# Designing a minibinder for a Sphingobacterium monooxygenase

A lysine stands out at this site on the antibiotic biosynthesis monooxygenase from Sphingobacterium, offering both a hydrocarbon stem to lean against and a charged tip to pair with. All structures and outcomes here come from computational prediction rather than measurement, and real binding may differ.

Target sequence: MKIITRIWHGITKKEDADAYLNYLFDTGIKDYRSIKGNLSTKVLRRIDHDICHFMAITEWDSVNSIQEFAGETFEKARYYKEDKKYLLEFEEYVTHFETYVID

Starting binder, 94 residues: GEEEEERLRDYEVEIRDEDGELLMVQFYRIPAAEVRRNPDLVRELAIRDIVAYGGELVADLEKVTLEIRDLETGETREYEELVEELKEAKRRRR

That lysine is target Lys42, and binder Met24, Gln26, Asp49 and Tyr53 gather around it. The binder's second strand pairs with the target strand carrying the lysine, while its third helix meets side chains from Lys42 to Arg46.

## Design 1

Problem: What happens when the starting binder receives Gly1→Asn and Gln26→Ile?

Solution: The pair is predicted to stabilize the complex, and both mutations are carried forward. Binder position 1, in a loop, makes no lasting target contact either way. On the second strand, Ile26 rests against target Lys42 as glutamine does, although binder Met24 loses touch with that lysine. Isoleucine plausibly suits both the strand and the lysine's stem, but its effect is not isolated.

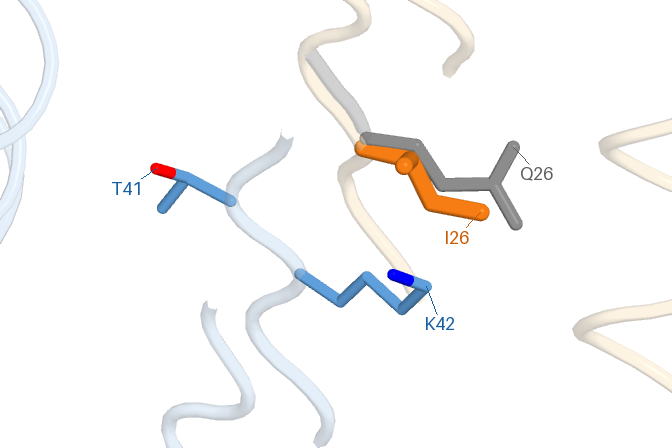
Gln26→Ile beside target Thr41 and Lys42, with the old side chain gray, the new one orange and target residues blue. Throughout, dashed lines are the polar contacts of just the one model drawn; some don't hold up in repeat predictions, and the text doesn't count them.

## Design 2

Problem: How do Leu23→Lys and Gly54→Tyr affect the best design so far?

Solution: They are predicted to destabilize the complex greatly. Binder Leu23 shares a backbone hydrogen bond with target Arg45, whereas Lys23 holds no steady contact. Position 54 only grazes target Leu44, as glycine or tyrosine. Salt bridges from binder Glu21 to target Arg45 and binder Glu56 to target Arg46 also disappear, suggesting that this end of the interface loosens.

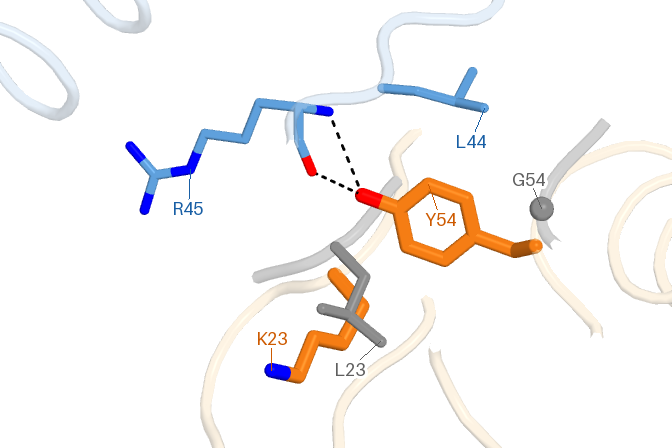
Leu23→Lys and Gly54→Tyr with target Leu44 and Arg45.

## Design 3

Problem: Suppose the second strand takes Ile26→Arg and Phe27→Asp. What follows?

Solution: A large destabilization is predicted, and the binder can no longer be placed reliably. Before the change, Ile26 lies against target Lys42, and Phe27 nestles among target Phe25, Ile29, Arg33 and Thr41. Aspartate probably fits that largely nonpolar patch poorly, while arginine may repel the lysine. Either could be responsible.

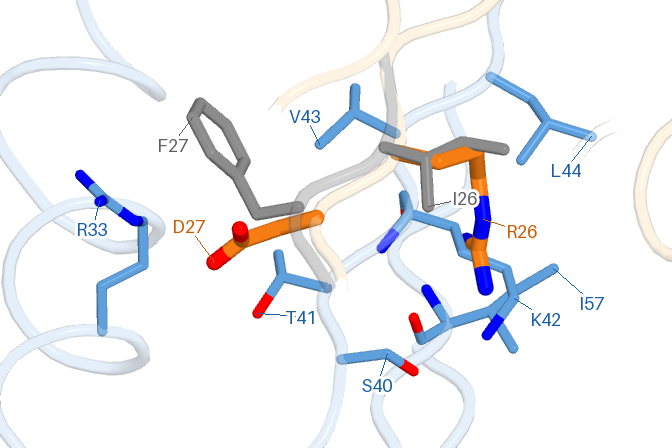
Phe27→Asp and Ile26→Arg, laid onto the earlier design's pose, near target Arg33, Thr41 and Lys42.

## Design 4

Problem: What does Tyr53→Met do on its own?

Solution: It is predicted to destabilize the complex severely. Tyr53 reaches from the binder's third helix to target Lys42 and Ile57; with methionine, no dependable binding arrangement emerges. A flexible chain apparently cannot replace the broad, hydroxyl-bearing ring.

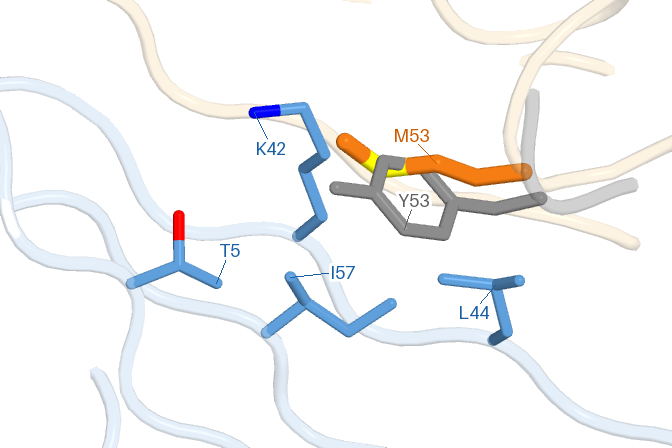
Tyr53→Met among target Thr5, Lys42, Leu44 and Ile57.

## Design 5

Problem: Where do the helix mutations Arg36→Glu and Leu57→Pro lead?

Solution: The predicted complex is far less stable, and its geometry is uncertain. Binder Arg36 has no regular target partner, but Leu57 sits against target Leu44 and Arg46. Proline, which lacks the backbone hydrogen a helix uses, is the likelier cause, though the mutations are not separated.

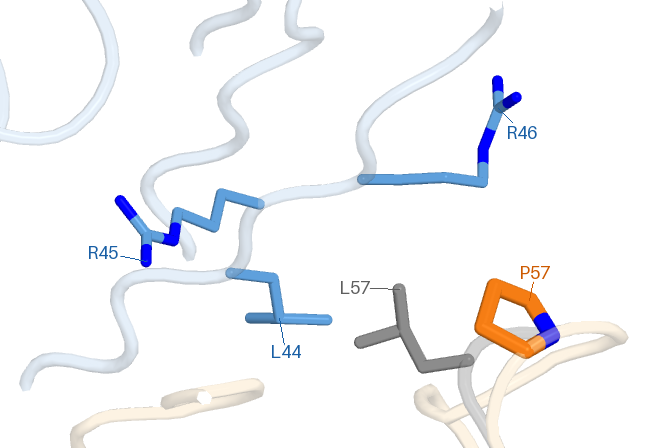
Leu57→Pro next to target Leu44, Arg45 and Arg46.

## Design 6

Problem: Met24→Ile and Tyr53→Val both introduce branched side chains. What would you expect?

Solution: Together they are predicted to destabilize the complex. Ile24 keeps methionine's contact with target Leu44. Val53 still touches target Ile57 but trades Lys42 for Leu44, perhaps because it is too short to cover the lysine. Binder Glu56 also loses its salt bridge to target Arg46, and binder Glu21 approaches the similarly charged target Asp18.

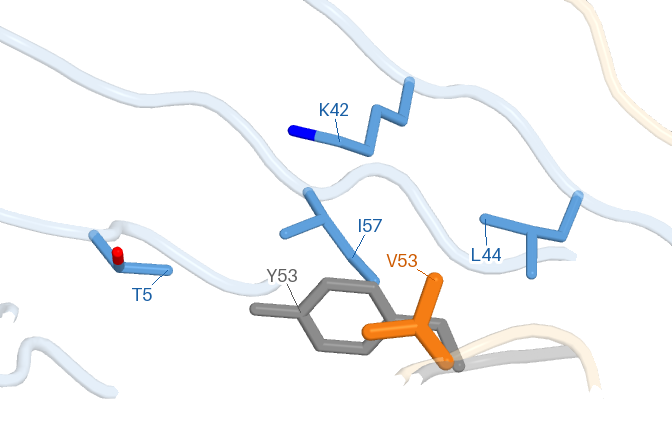
Tyr53→Val with target Thr5, Lys42, Leu44 and Ile57.

## Design 7

Problem: Leu57→Ile moves a branch point in a binder side chain. How does the complex respond?

Solution: The mutation is predicted to stabilize it and joins the best design so far. Both isomers lie against target Leu44 and Arg46, and the only new feature is a seemingly unfavorable approach of binder Glu21 to target Asp18. The contacts do not explain the gain.

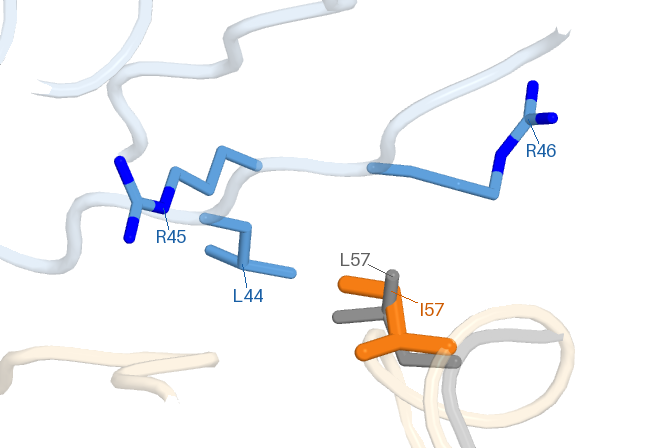
Leu57→Ile beside target Leu44, Arg45 and Arg46.

## Design 8

Problem: What comes of combining Arg29→Leu with Tyr53→Ile?

Solution: Strong destabilization is predicted, with no trustworthy placement of the binder. Binder Arg29 hydrogen-bonds to the target backbone at Arg33, Ile35, Lys36 and Asn38, which a leucine side chain cannot do. Ile53 meanwhile removes the ring covering target Lys42 and Ile57. Both losses may contribute.

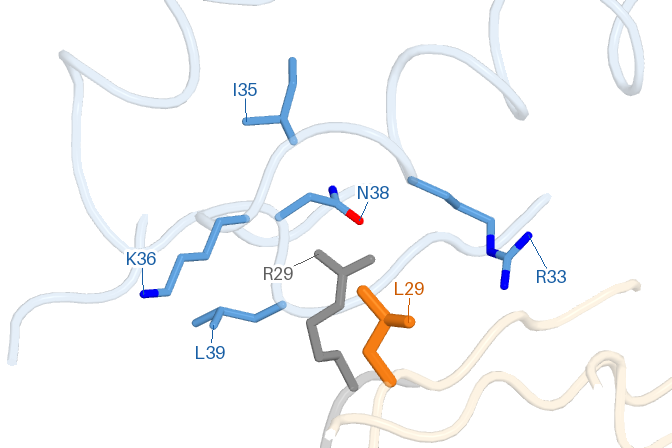
Arg29→Leu near target Arg33, Ile35, Lys36, Asn38 and Leu39.

## Design 9

Problem: Tyr53→Phe keeps the ring and removes its hydroxyl. What is the result?

Solution: This is predicted to destabilize the complex. Phenylalanine meets target Lys42 and Ile57 just as tyrosine does, so the contacts leave the difference unexplained. Since the cost is smaller than with methionine, a reasonable inference is that ring and hydroxyl both help.

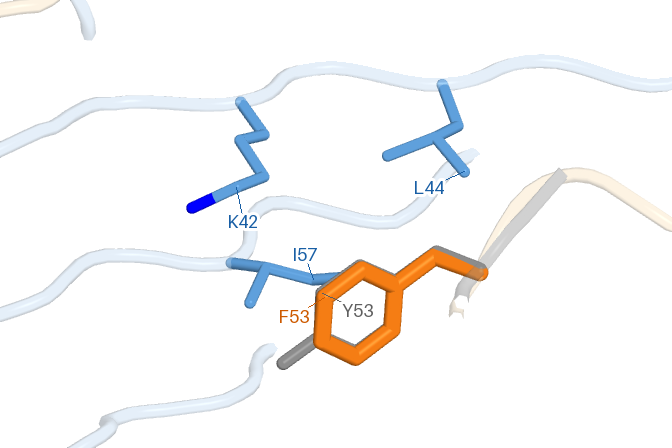
Tyr53→Phe with target Lys42, Leu44 and Ile57.

## Design 10

Problem: How does the binder fare with Ile57→Glu and Leu71→Tyr?

Solution: The complex is predicted to be much less stable, leaving the binder's position unresolved. Binder Ile57 contacts target Leu44 and Arg46, while the loop residue Leu71 merely brushes target Arg33. Glutamate could in principle pair with Arg46, but it probably sacrifices nonpolar packing on Leu44. The tyrosine's share is unknown.

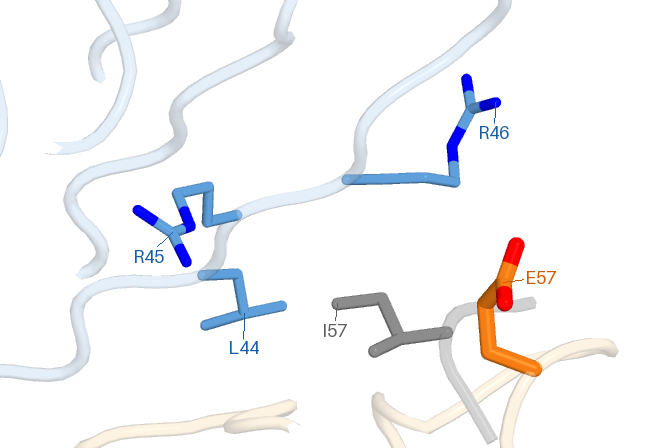
Ile57→Glu alongside target Leu44, Arg45 and Arg46.

## Design 11

Problem: What do Ile26→Glu and Glu56→Asp do together?

Solution: They are predicted to destabilize the complex sharply. Glu26 still leans on target Lys42 but forms no salt bridge with it. Asp56, one carbon shorter than glutamate, loses the bridge to target Arg46, possibly for lack of reach. Opposite charges seem to need the right geometry as well.

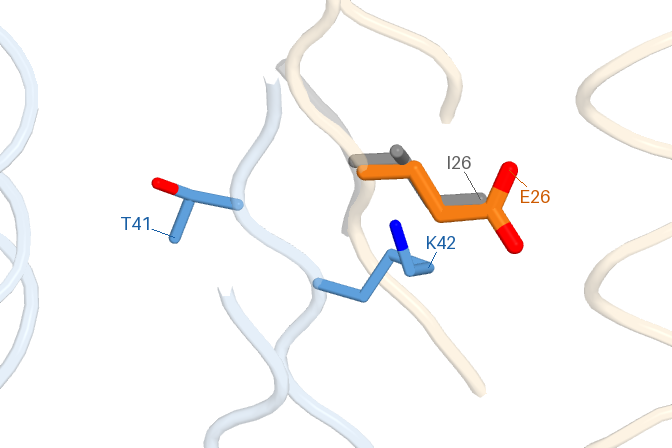
Ile26→Glu beside target Thr41 and Lys42.

## Design 12

Problem: Now consider Asp10→Glu with Arg48→Ser. Which way does the prediction go?

Solution: Stabilization is predicted, and both mutations are kept. On the binder's first strand, Asp10 hardly reaches target Arg33, whereas the longer Glu10 forms a salt bridge with it. Ser48 gives up arginine's marginal contact with target Asp103, and binder Arg29 loses its hydrogen bond to target Lys36. The new bridge is a plausible explanation, though neither mutation is tested alone.

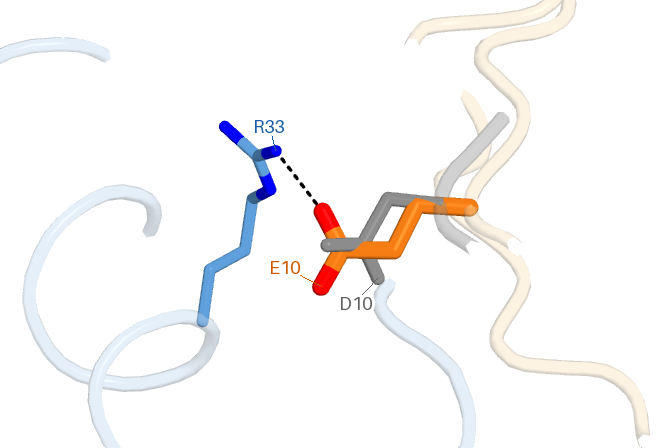
Asp10→Glu with target Arg33.

## Design 13

Problem: What if the second strand carries Met24→Ser and Arg29→Tyr?

Solution: The pair is predicted to destabilize the complex heavily, and no clear binding mode remains. Serine offers little to replace methionine's packing against target Leu44. Tyrosine is unlikely to reproduce arginine's hydrogen bonds to the backbone of target Arg33, Ile35 and Asn38.

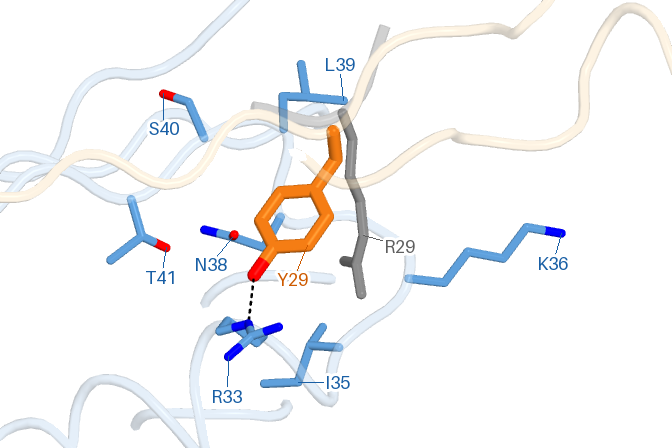
Arg29→Tyr near target Arg33, Ile35, Asn38 and Leu39.

## Design 14

Problem: Arg29→Glu reverses a charge on the binder. What is the effect?

Solution: The reversal is predicted to destabilize the complex greatly. Glu29 retains the main-chain hydrogen bond with target Leu39, but loses the packing on that residue and the bonds to target Arg33, Ile35 and Asn38. This lone mutation isolates the side chain's importance, which probably arises because backbone carbonyls need the hydrogen bond donors that arginine supplies.

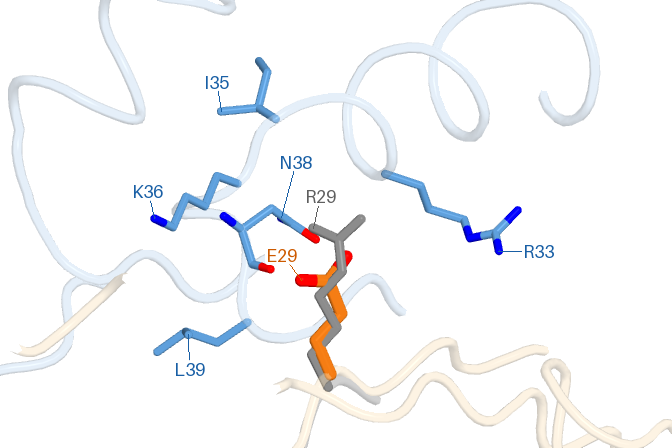
Arg29→Glu with target Arg33, Ile35, Lys36, Asn38 and Leu39.

## Design 15

Problem: What does Asp60→Gly do in a binder loop?

Solution: Predicted stability is essentially unchanged, and the mutation is not kept. Neither residue engages the target consistently, which fits the neutral result.

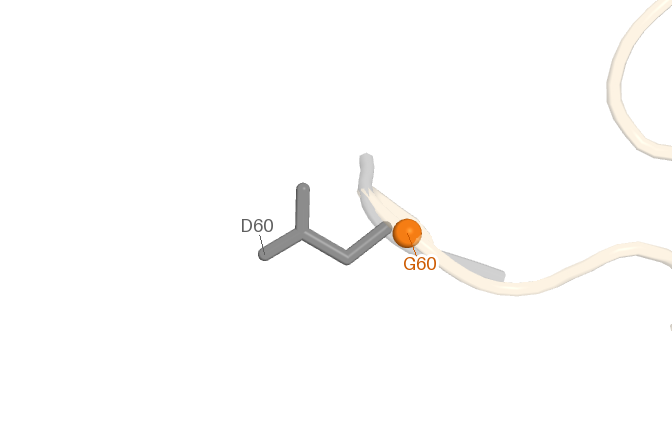
Asp60→Gly, with no target residue close enough to be drawn.

## Design 16

Problem: How does the complex take Val25→Arg and Gly54→Arg?

Solution: A steep loss of stability is predicted, with no convincing fit between the partners. Binder Val25 touches target Phe25 and pairs through its backbone with target Val43, while binder Gly54 skims target Leu44. Long, charged side chains may be hard to accommodate beside either nonpolar surface.

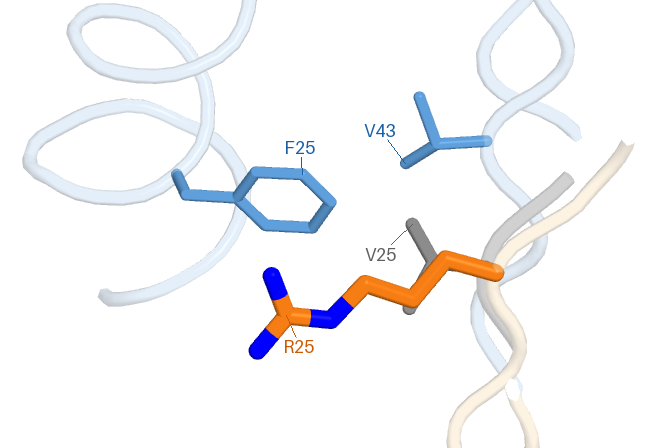
Val25→Arg beside target Phe25 and Val43.

## Design 17

Problem: What would you expect from Phe27→Gln and Asp49→Tyr?

Solution: These mutations are predicted to destabilize the complex severely, and the new contacts cannot be assigned with confidence. Glutamine removes the ring lying among target Phe25, Ile29, Arg33 and Thr41, and tyrosine removes the charge paired with target Lys42. Either loss could account for the result.

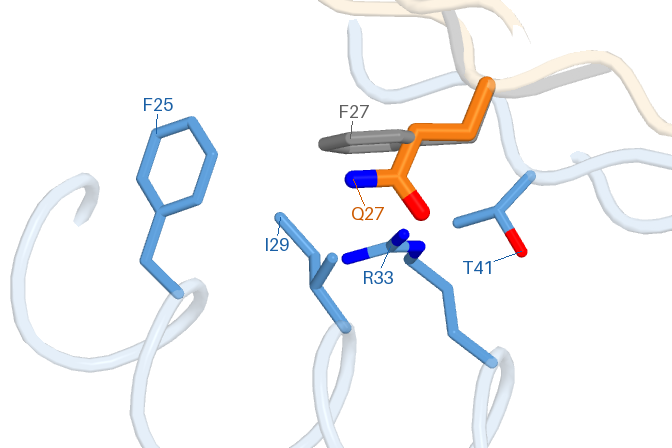
Phe27→Gln, laid onto the earlier design's pose, with target Phe25, Ile29, Arg33 and Thr41.

## What this target wants from a binder

The best overall is design 12, which carries Gly1→Asn, Asp10→Glu, Gln26→Ile, Arg48→Ser and Leu57→Ile. Its complex is predicted to be far more stable than the starting one, with a confidently modelled interface.

Final binder: NEEEEERLREYEVEIRDEDGELLMVIFYRIPAAEVRRNPDLVRELAISDIVAYGGEIVADLEKVTLEIRDLETGETREYEELVEELKEAKRRRR

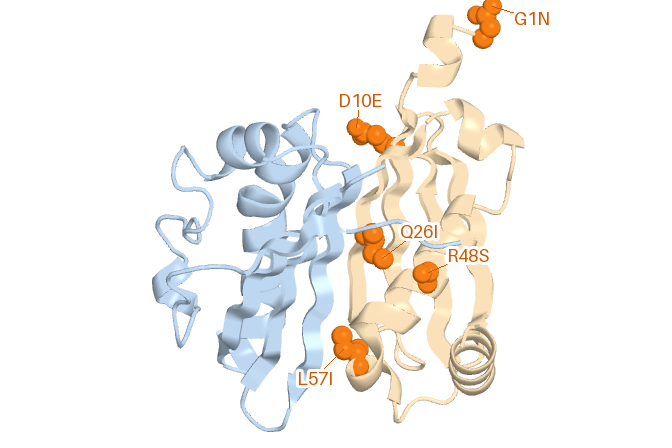
The whole final complex, with the target pale blue, the binder pale orange and side chains that differ from the start as orange spheres.

The predictions favor a binder strand whose backbone pairs with the target from Leu39 to Arg45. On that strand, the clearest preference is for Arg29, donating hydrogen bonds to the target backbone. Nonpolar residues at binder positions 23 to 26 and an aromatic Phe27 against target Phe25 and Ile29 also appear favored, although that evidence comes from paired mutations.

On the binder's third helix, single mutations support tyrosine over phenylalanine or methionine at position 53, beside target Lys42, and isoleucine over leucine at position 57, beside target Leu44 and Arg46. Around this core, the favored design has acidic side chains that reach their partners: binder Glu10, Glu21, Asp49 and Glu56 meet target Arg33, Arg45, Lys42 and Arg46, respectively.

The predictions disfavor replacing binder Arg29 or Tyr53. With less certainty about the individual causes, they also argue against charges at the binder's nonpolar contact positions, bulky residues at position 54, a shorter acid at position 56 and proline in the contacting helix.